Client: The target is an AlpA family phage regulatory protein from Phyllobacteriaceae: MSIYHFLQTCQPRKEIKLEKAANDNEPTLVSLNDACRMTSMSRTMLNRYRAEGRFPIAVELGDRRVAFVRSEVMAWIRTKVQARAAA

The starting nanobody, numbered sequentially along its chain, is: EVQLVESGGGVVQPGGSLRLSCAASGFTFRTLNSYWYRQAAGIERELIASINARGSTAYVDSVKGRFTISRDNSENTMYLQMNSLRAEDTGLYYCAKLILVRDSSTGRYNIYLYWGQGTLVTVSS

This is the structural model for those sequences.
Amino acid sequence: MSIYHFLQTCQPRKEIKLEKAANDNEPTLVSLNDACRMTSMSRTMLNRYRAEGRFPIAVELGDRRVAFVRSEVMAWIRTKVQARAAA
Amino acid sequence: EVQLVESGGGVVQPGGSLRLSCAASGFTFRTLNSYWYRQAAGIERELIASINARGSTAYVDSVKGRFTISRDNSENTMYLQMNSLRAEDTGLYYCAKLILVRDSSTGRYNIYLYWGQGTLVTVSS
Repeated sequence: MSIYHFLQTCQPRKEIKLEKAANDNEPTLVSLNDACRMTSMSRTMLNRYRAEGRFPIAVELGDRRVAFVRSEVMAWIRTKVQARAAA
Repeated sequence: EVQLVESGGGVVQPGGSLRLSCAASGFTFRTLNSYWYRQAAGIERELIASINARGSTAYVDSVKGRFTISRDNSENTMYLQMNSLRAEDTGLYYCAKLILVRDSSTGRYNIYLYWGQGTLVTVSS
């Protein structure tokens, strides 16, 4: 069940709510293991990148439980592809 | 409903500094991640800084070392300190928050991305 509410509350001066990001205002979370699969990185390598600030910031869900925003991981991957093509 | 309001934008000379604020208000909610985005004319919105619930931070390379994201846990306010400003930093700056919210109609907890309205930063050369 999807819930939309930030469009109507975060723009008090505007009557028209048209946000590019609003279409995904229920972001999907992925696990550390999913992030490893998506990036083709080992858990060790991905955790090194995280420690160095070279990966999207984790969502802290509770003690030792982390997740990542899927769209952020995808954007990060896209940035790496673009950097390779520019080289 | 959660409401985010940015402030602190303005006109500044190259090399100058500005401090942006993002005040969050509304119903009972739990902030998971907080972000600053910017949008220059004709370009899509770009994530530039993030901070999570543990206080870990991440930045894109173009602002690393110049911009600092921080928050005041006691006041539900997030900041972006911008130093050594350049013309390319000109744009509309948005705060965003990844928030855990209880849906009153279903009783479930959901995760949403909330956006502020933006504050304009102009770095004039």

Consultant: All structures and outcomes here are computed predictions about the binding interface, not measurements.

Client: Binder Ala53, in CDR2, only grazes target Glu60. Does the A53S mutant hold on to the target more tightly?

Consultant: Seemingly not; its predicted grip stays similar. The pose shifts, but serine also just grazes Glu60, so its hydroxyl appears to add little. The starting design remains our reference.

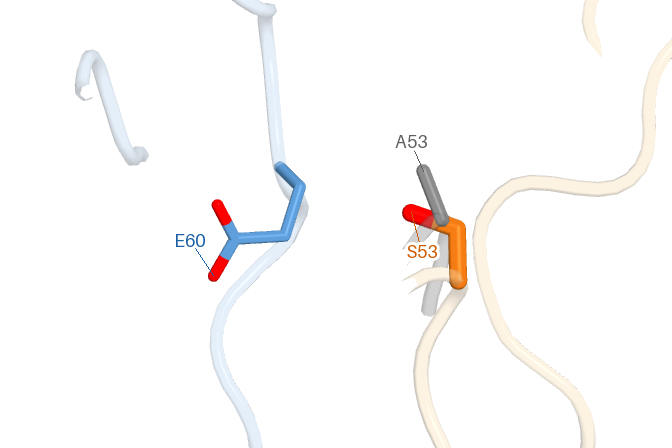
A53S beside target Glu60, with the old side chain gray, the new one orange and the target's residues blue. Only one of the repeated predictions is pictured each time, with dashes for its possible hydrogen bonds; the text goes by what most predictions agree on, which may be fewer bonds.

Client: Binder Asn33, in CDR1, rests against target Val59, and Asn110, in CDR3, brushes target Glu26. If I introduce N33D/N110S, does binding go down?

Consultant: Yes, predicted binding drops sharply, and no reliable pose emerges. A negative charge beside the nonpolar Val59 may be costly, though the two mutations cannot be separated here.

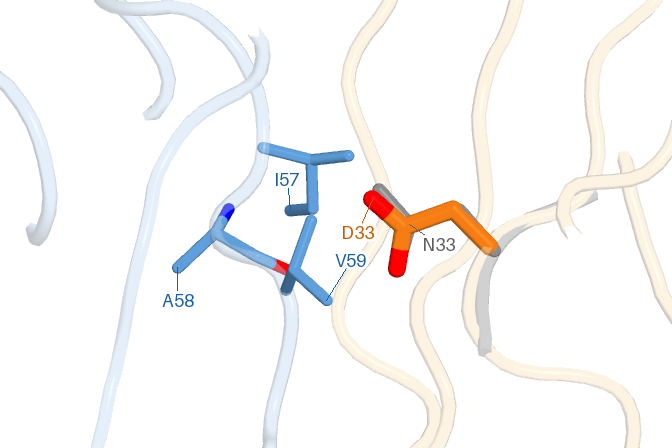
N33D overlaid on the earlier pose, near target Ile57, Ala58 and Val59.

Client: Binder Tyr35, in CDR1, lies against target Glu72 and hydrogen-bonds to it. Say what Y35N does to the interaction.

Consultant: It loosens the modelled interaction, so Tyr35 stays. The mutant's placement is uncertain, but asparagine is probably too short to reproduce tyrosine's contact with Glu72.

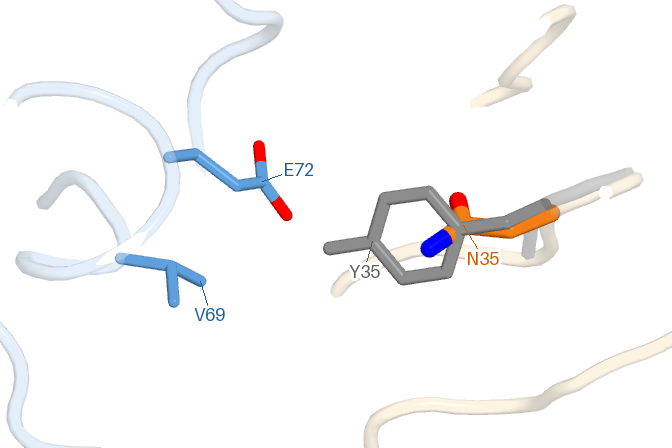
Y35N overlaid on the earlier pose, near target Val69 and Glu72.

Client: Binder Leu113, in CDR3, touches target Pro27 and forms a backbone-to-backbone hydrogen bond with target Asn25. Does L113V hold on more tightly?

Consultant: Seemingly not; the computed grip is about the same, and the reference stands. Valine keeps those contacts despite a shifted pose, plausibly because it is also nonpolar and the hydrogen bond needs only the backbone.

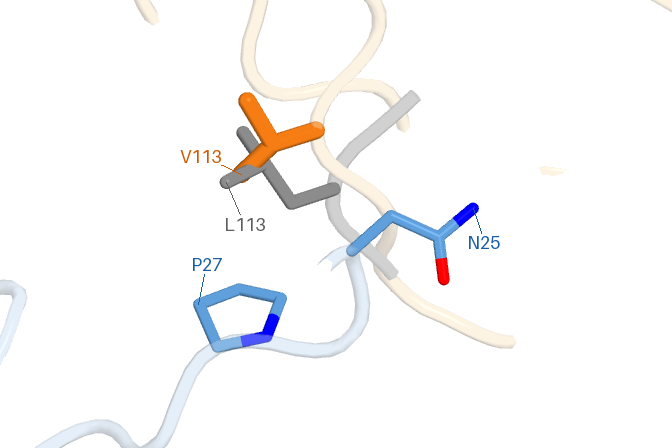
L113V beside target Asn25 and Pro27.

Client: Binder Ala58, in CDR2, sits against target Ile57, while Arg108, in CDR3, has no steady partner. With A58Y/R108K, does binding go down?

Consultant: No, predicted binding goes up, and this becomes the reference. Tyr58 lies against target Phe55, Pro56 and Trp76, while Lys108 finds no lasting contact. As the pose shifts, binder Asn33 takes over from Ser56 in packing against target Ile57. A ring covering that hydrophobic patch is the likely explanation, although neither mutation is tested alone.

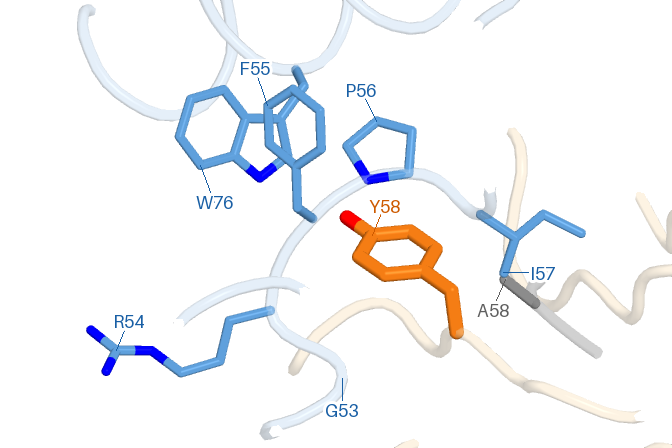
A58Y beside target Phe55, Pro56, Ile57 and Trp76.

Client: Binder Asn33 now meets target Ile57 and Val59, Tyr58 covers that patch, and Tyr112, in CDR3, skims target Asn25, Glu26 and Pro27. What does N33D/Y58W/Y112T do to the interaction?

Consultant: It greatly loosens the predicted interaction, leaving no dependable pose. Aspartate at binder position 33 is again a suspect, but the bulkier tryptophan or the lost Tyr112 ring could contribute.

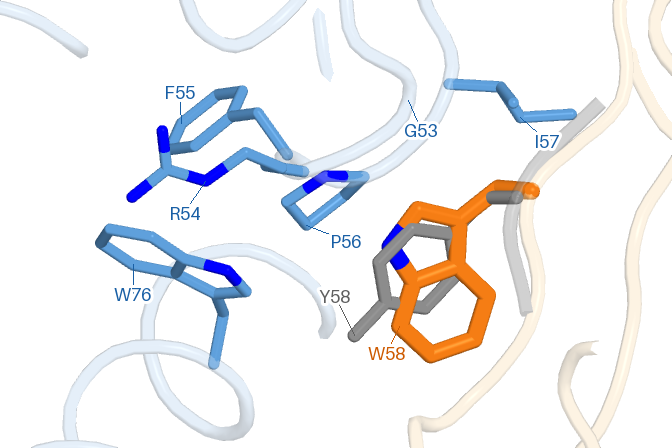
Y58W overlaid on the earlier pose, near target Phe55, Pro56 and Trp76.

Client: Binder Ser56, in CDR2, lightly touches target Ile57, and Tyr58 rests on target Phe55, Pro56 and Trp76. Does S56W/Y58G grip more tightly?

Consultant: Seemingly not; its modelled grip loosens. Trp56 and Gly58 only graze Ile57. In the shifted pose, binder Leu113 gains packing against target Pro27, but Asn33 loses its hold on Ile57. A ring at binder position 56 apparently cannot replace one at 58.

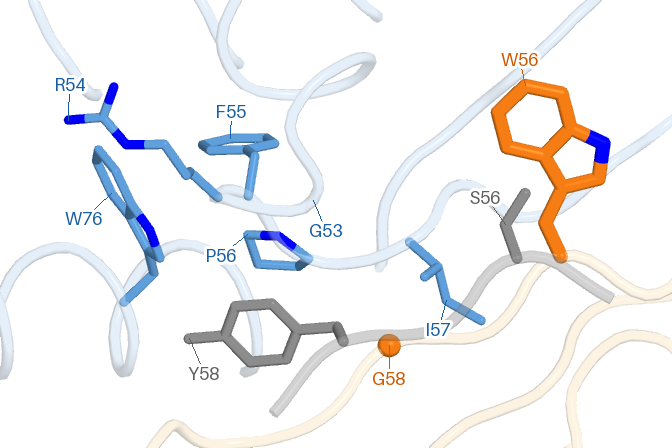
S56W/Y58G beside target Phe55, Pro56, Ile57 and Trp76.

Client: Binder Ile51, in CDR2, brushes target Ile57. In CDR3, Tyr109 leans on target Met1 and Phe6, and Tyr112 skims target Asn25 through Pro27. If I introduce I51W/Y109F/Y112W, does binding go down?

Consultant: Yes, it is predicted to drop steeply, with no trustworthy pose. The residue at position 51 usually points into a nanobody's core, so tryptophan might distort CDR2, but that is conjecture.

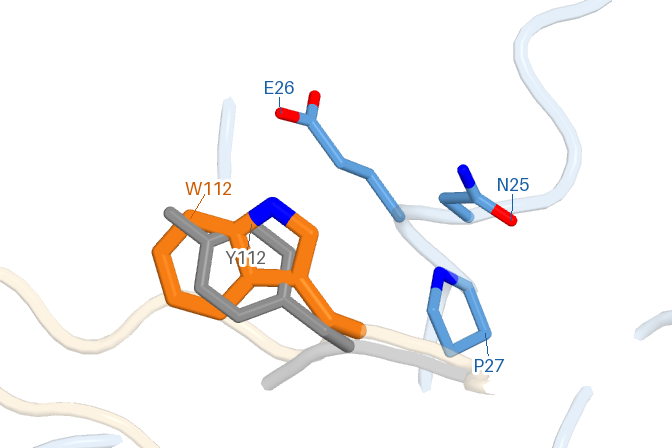
Y112W overlaid on the earlier pose, near target Asn25, Glu26 and Pro27.

Client: Binder Leu100, in CDR3, grazes target Ile3 and Phe6. Asn33 still meets target Ile57 and Val59, and Tyr58 the hydrophobic patch. Say what N33M/Y58L/L100Y does.

Consultant: It loosens the computed interaction severely, and the binder cannot be placed with confidence. Losing the small polar Asn33 or the flat Tyr58 ring may spoil the fit, as might the added bulk at binder position 100.

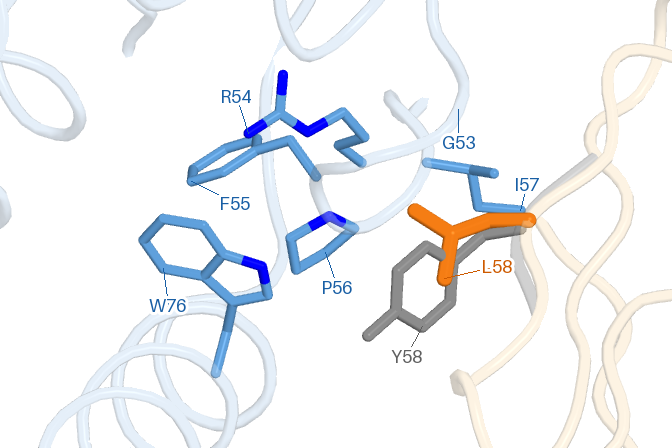
Y58L overlaid on the earlier pose, near target Phe55, Pro56 and Trp76.

Client: Binder Tyr109 lies against target Met1 and Phe6. Does Y109G hold on more tightly?

Consultant: Seemingly yes; predicted binding improves, making this the reference. The pose shifts and Gly109 has no steady partner, so the contacts do not explain the gain. Perhaps a smaller, more flexible residue lets CDR3 settle more comfortably.

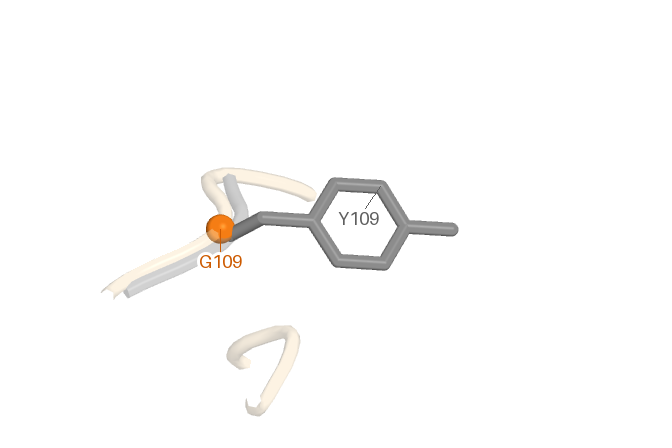
Y109G with the old binder overlaid on the new pose and no target residue close enough to draw.

Client: In the binder's CDR1, Leu32 touches target Val59, and Asn33 touches both Ile57 and Val59. Tyr114, in CDR3, has no lasting contact. With L32Y/N33D/Y114L, does binding go down?

Consultant: Yes, expected binding falls a long way, and the pose is unresolved. That fits the idea that this nonpolar surface disfavors a nearby charge, although N33D again comes with other mutations.

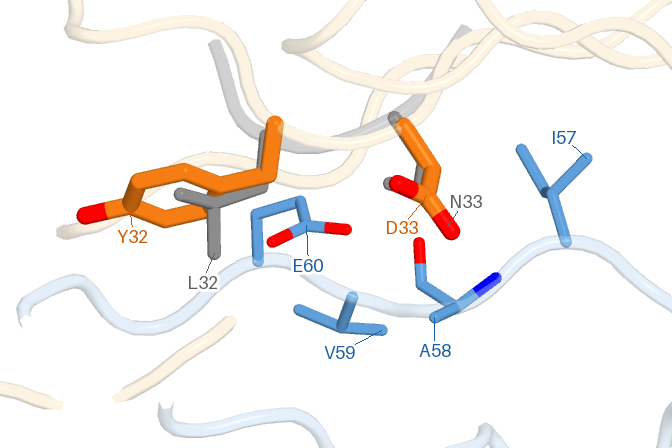
L32Y/N33D overlaid on the earlier pose, near target Ile57, Val59 and Glu60.

Client: Binder Leu32 meets target Val59. In CDR2, Ser50 and Asn52 press against target Ile57, and Asn52 hydrogen-bonds to the backbone of target Ala58. What does L32W/S50F/N52V do to the interaction?

Consultant: It loosens it greatly in the prediction, with no credible pose. The large rings may crowd a close fit, and valine's side chain cannot make asparagine's hydrogen bond.

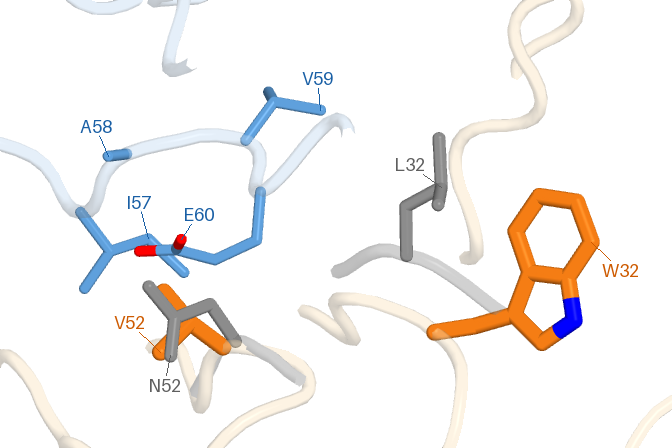
L32W/N52V overlaid on the earlier pose, near target Ile57, Ala58 and Val59.

Client: Binder Asn33 sits against target Ile57 and Val59, while Ser56 just reaches Ile57. Does N33V/S56F grip more tightly?

Consultant: Seemingly not; its predicted grip is far looser and its placement uncertain. Valine, like methionine, is uncharged, so charge alone cannot explain all the mutants involving binder position 33. Asparagine's shape or its support of the loop may matter, though Phe56 could also be responsible here.

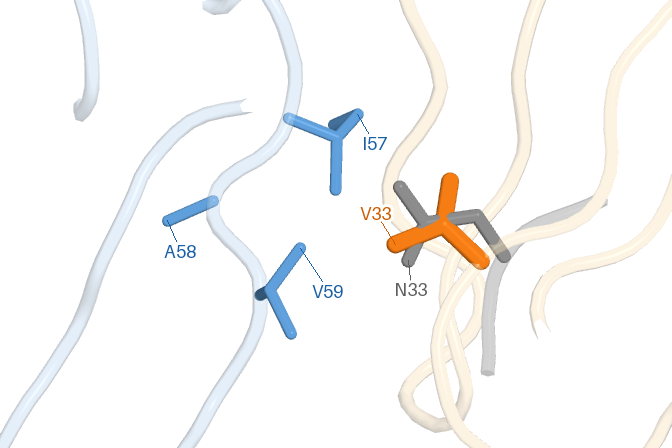
N33V beside target Ile57, Ala58 and Val59.

Client: Binder Ile51 brushes target Ile57, and Asn52 packs there while bonding to the backbone of target Ala58. Binder Arg54, also in CDR2, lies against target Glu60 in a salt bridge. If I introduce I51P/N52Q/R54G, does binding go down?

Consultant: Yes, computed binding drops heavily, without a reliable pose. Proline may distort the backbone, glutamine may overshoot the hydrogen bond, and glycine cannot form the salt bridge. Their separate effects are unknown.

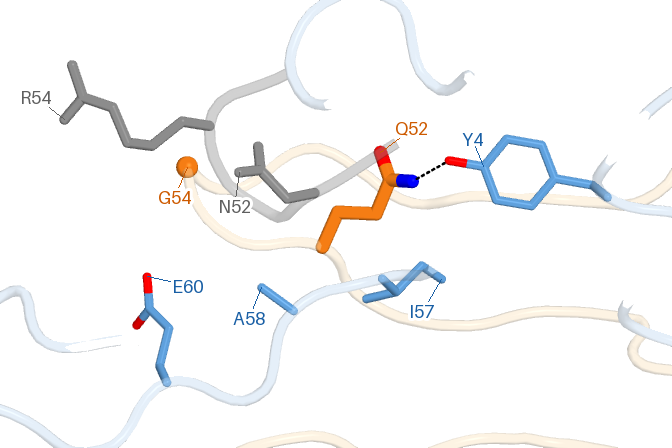
N52Q/R54G beside target Tyr4, Ile57, Ala58 and Glu60.

Client: Binder Tyr35 bonds to target Glu72, Ser50 meets target Ile57, and Tyr58 now covers the target's Arg54, Phe55, Pro56 and Trp76. Say what Y35L/S50N/Y58F does.

Consultant: It makes the modelled interaction much looser, and no clear pose remains. Leucine cannot hydrogen-bond to Glu72 through its side chain, a plausible cause given Y35N, but the other mutations may add to the loss.

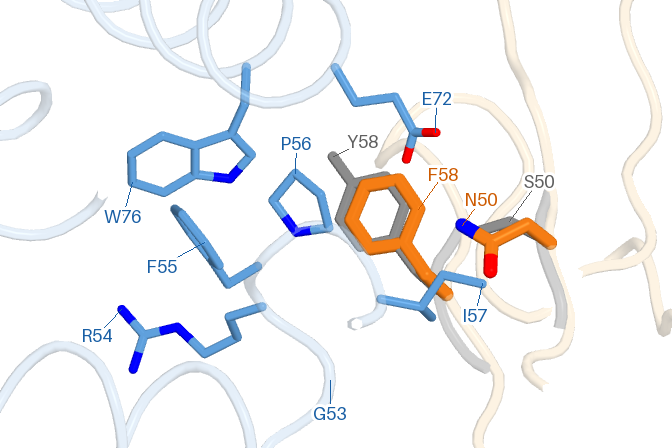
S50N/Y58F overlaid on the earlier pose, near target Phe55, Pro56, Ile57, Glu72 and Trp76.

Client: Binder Ala53 and Asn110 have no steady contacts in the reference, and Leu113 keeps its backbone bond to target Asn25. Does A53S/N110R/L113K hold on more tightly?

Consultant: Seemingly yes; the predicted grip tightens, and this becomes the reference. In a shifted pose, Arg110 forms a salt bridge with target Glu26, Lys113 preserves the backbone bond, and Ser53 grazes target Glu60. Since A53S alone changes little in the starting design, the new charge pair is a reasonable explanation, but no mutant isolates it.

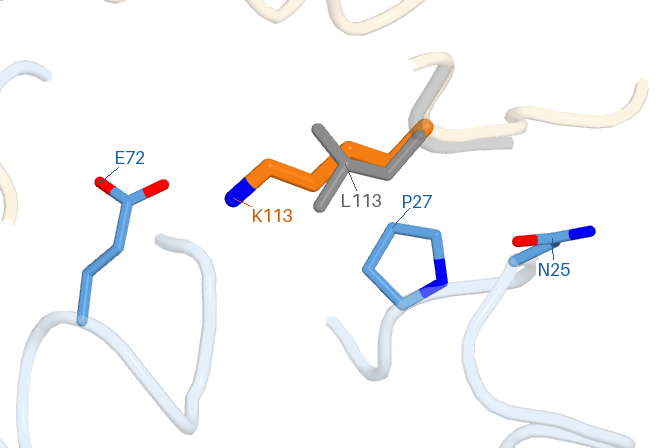
L113K with the old binder overlaid on the new pose, near target Asn25, Pro27 and Glu72.

Client: Binder Leu32 rests on target Val59, and Tyr35 packs and hydrogen-bonds with target Glu72. With L32F/Y35F, does binding go down?

Consultant: Yes, predicted binding drops sharply, so the reference stands. The pose shifts and Phe32 reaches target Val59 and Glu60, but Phe35 hardly meets Glu72, and binder Asn33 loses its packing against target Ile57. The missing tyrosine hydroxyl is a likely cause, though the larger Phe32 may also displace the binder.

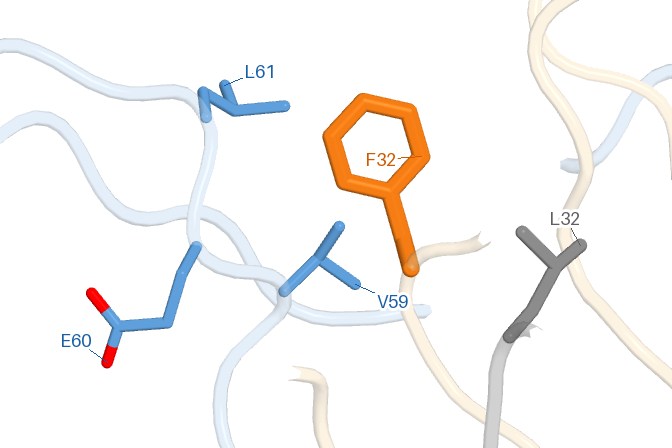
L32F beside target Val59, Glu60 and Leu61.

Client: Which design comes out best overall?

Consultant: The one carrying A53S/A58Y/R108K/Y109G/N110R/L113K. It is predicted to bind far better than the start, with a confidently modelled interface: EVQLVESGGGVVQPGGSLRLSCAASGFTFRTLNSYWYRQAAGIERELIASINSRGSTYYVDSVKGRFTISRDNSENTMYLQMNSLRAEDTGLYYCAKLILVRDSSTGKGRIYKYWGQGTLVTVSS

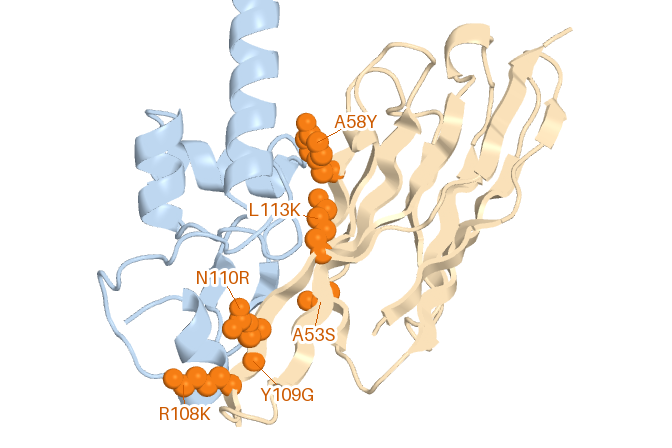
The whole final complex, with the target pale blue, the binder pale orange and side chains that differ from the start as orange spheres.

Client: What does this target want from a binder?

Consultant: The predictions favor a close fit around target Ile57 and Val59, supplied by the binder's aliphatic Leu32 and small polar Asn33, Ser50 and Asn52, the last also bonding to the backbone of target Ala58. They favor tyrosine at binder position 35 to hydrogen-bond with target Glu72, and at 58 to cover target Phe55, Pro56 and Trp76. Positive side chains suit the acidic sites, with binder Arg54 against target Glu60 and Arg110 paired with target Glu26.

Elsewhere in CDR3, they prefer glycine to tyrosine at 109, while position 113 keeps its backbone bond to target Asn25 as leucine, valine or lysine. In the final model, the binder's nonpolar Leu100 and Ile111 meet target Leu7, Ile111 also touches target Pro27, and Lys108 lies against target Gln8.

The predictions argue against replacing binder Tyr35. They also disfavor changing Asn33, Ile51 or Asn52, enlarging Leu32 or Ser50, and removing the ring at 58, although those warnings rest on mutants with several mutations at once.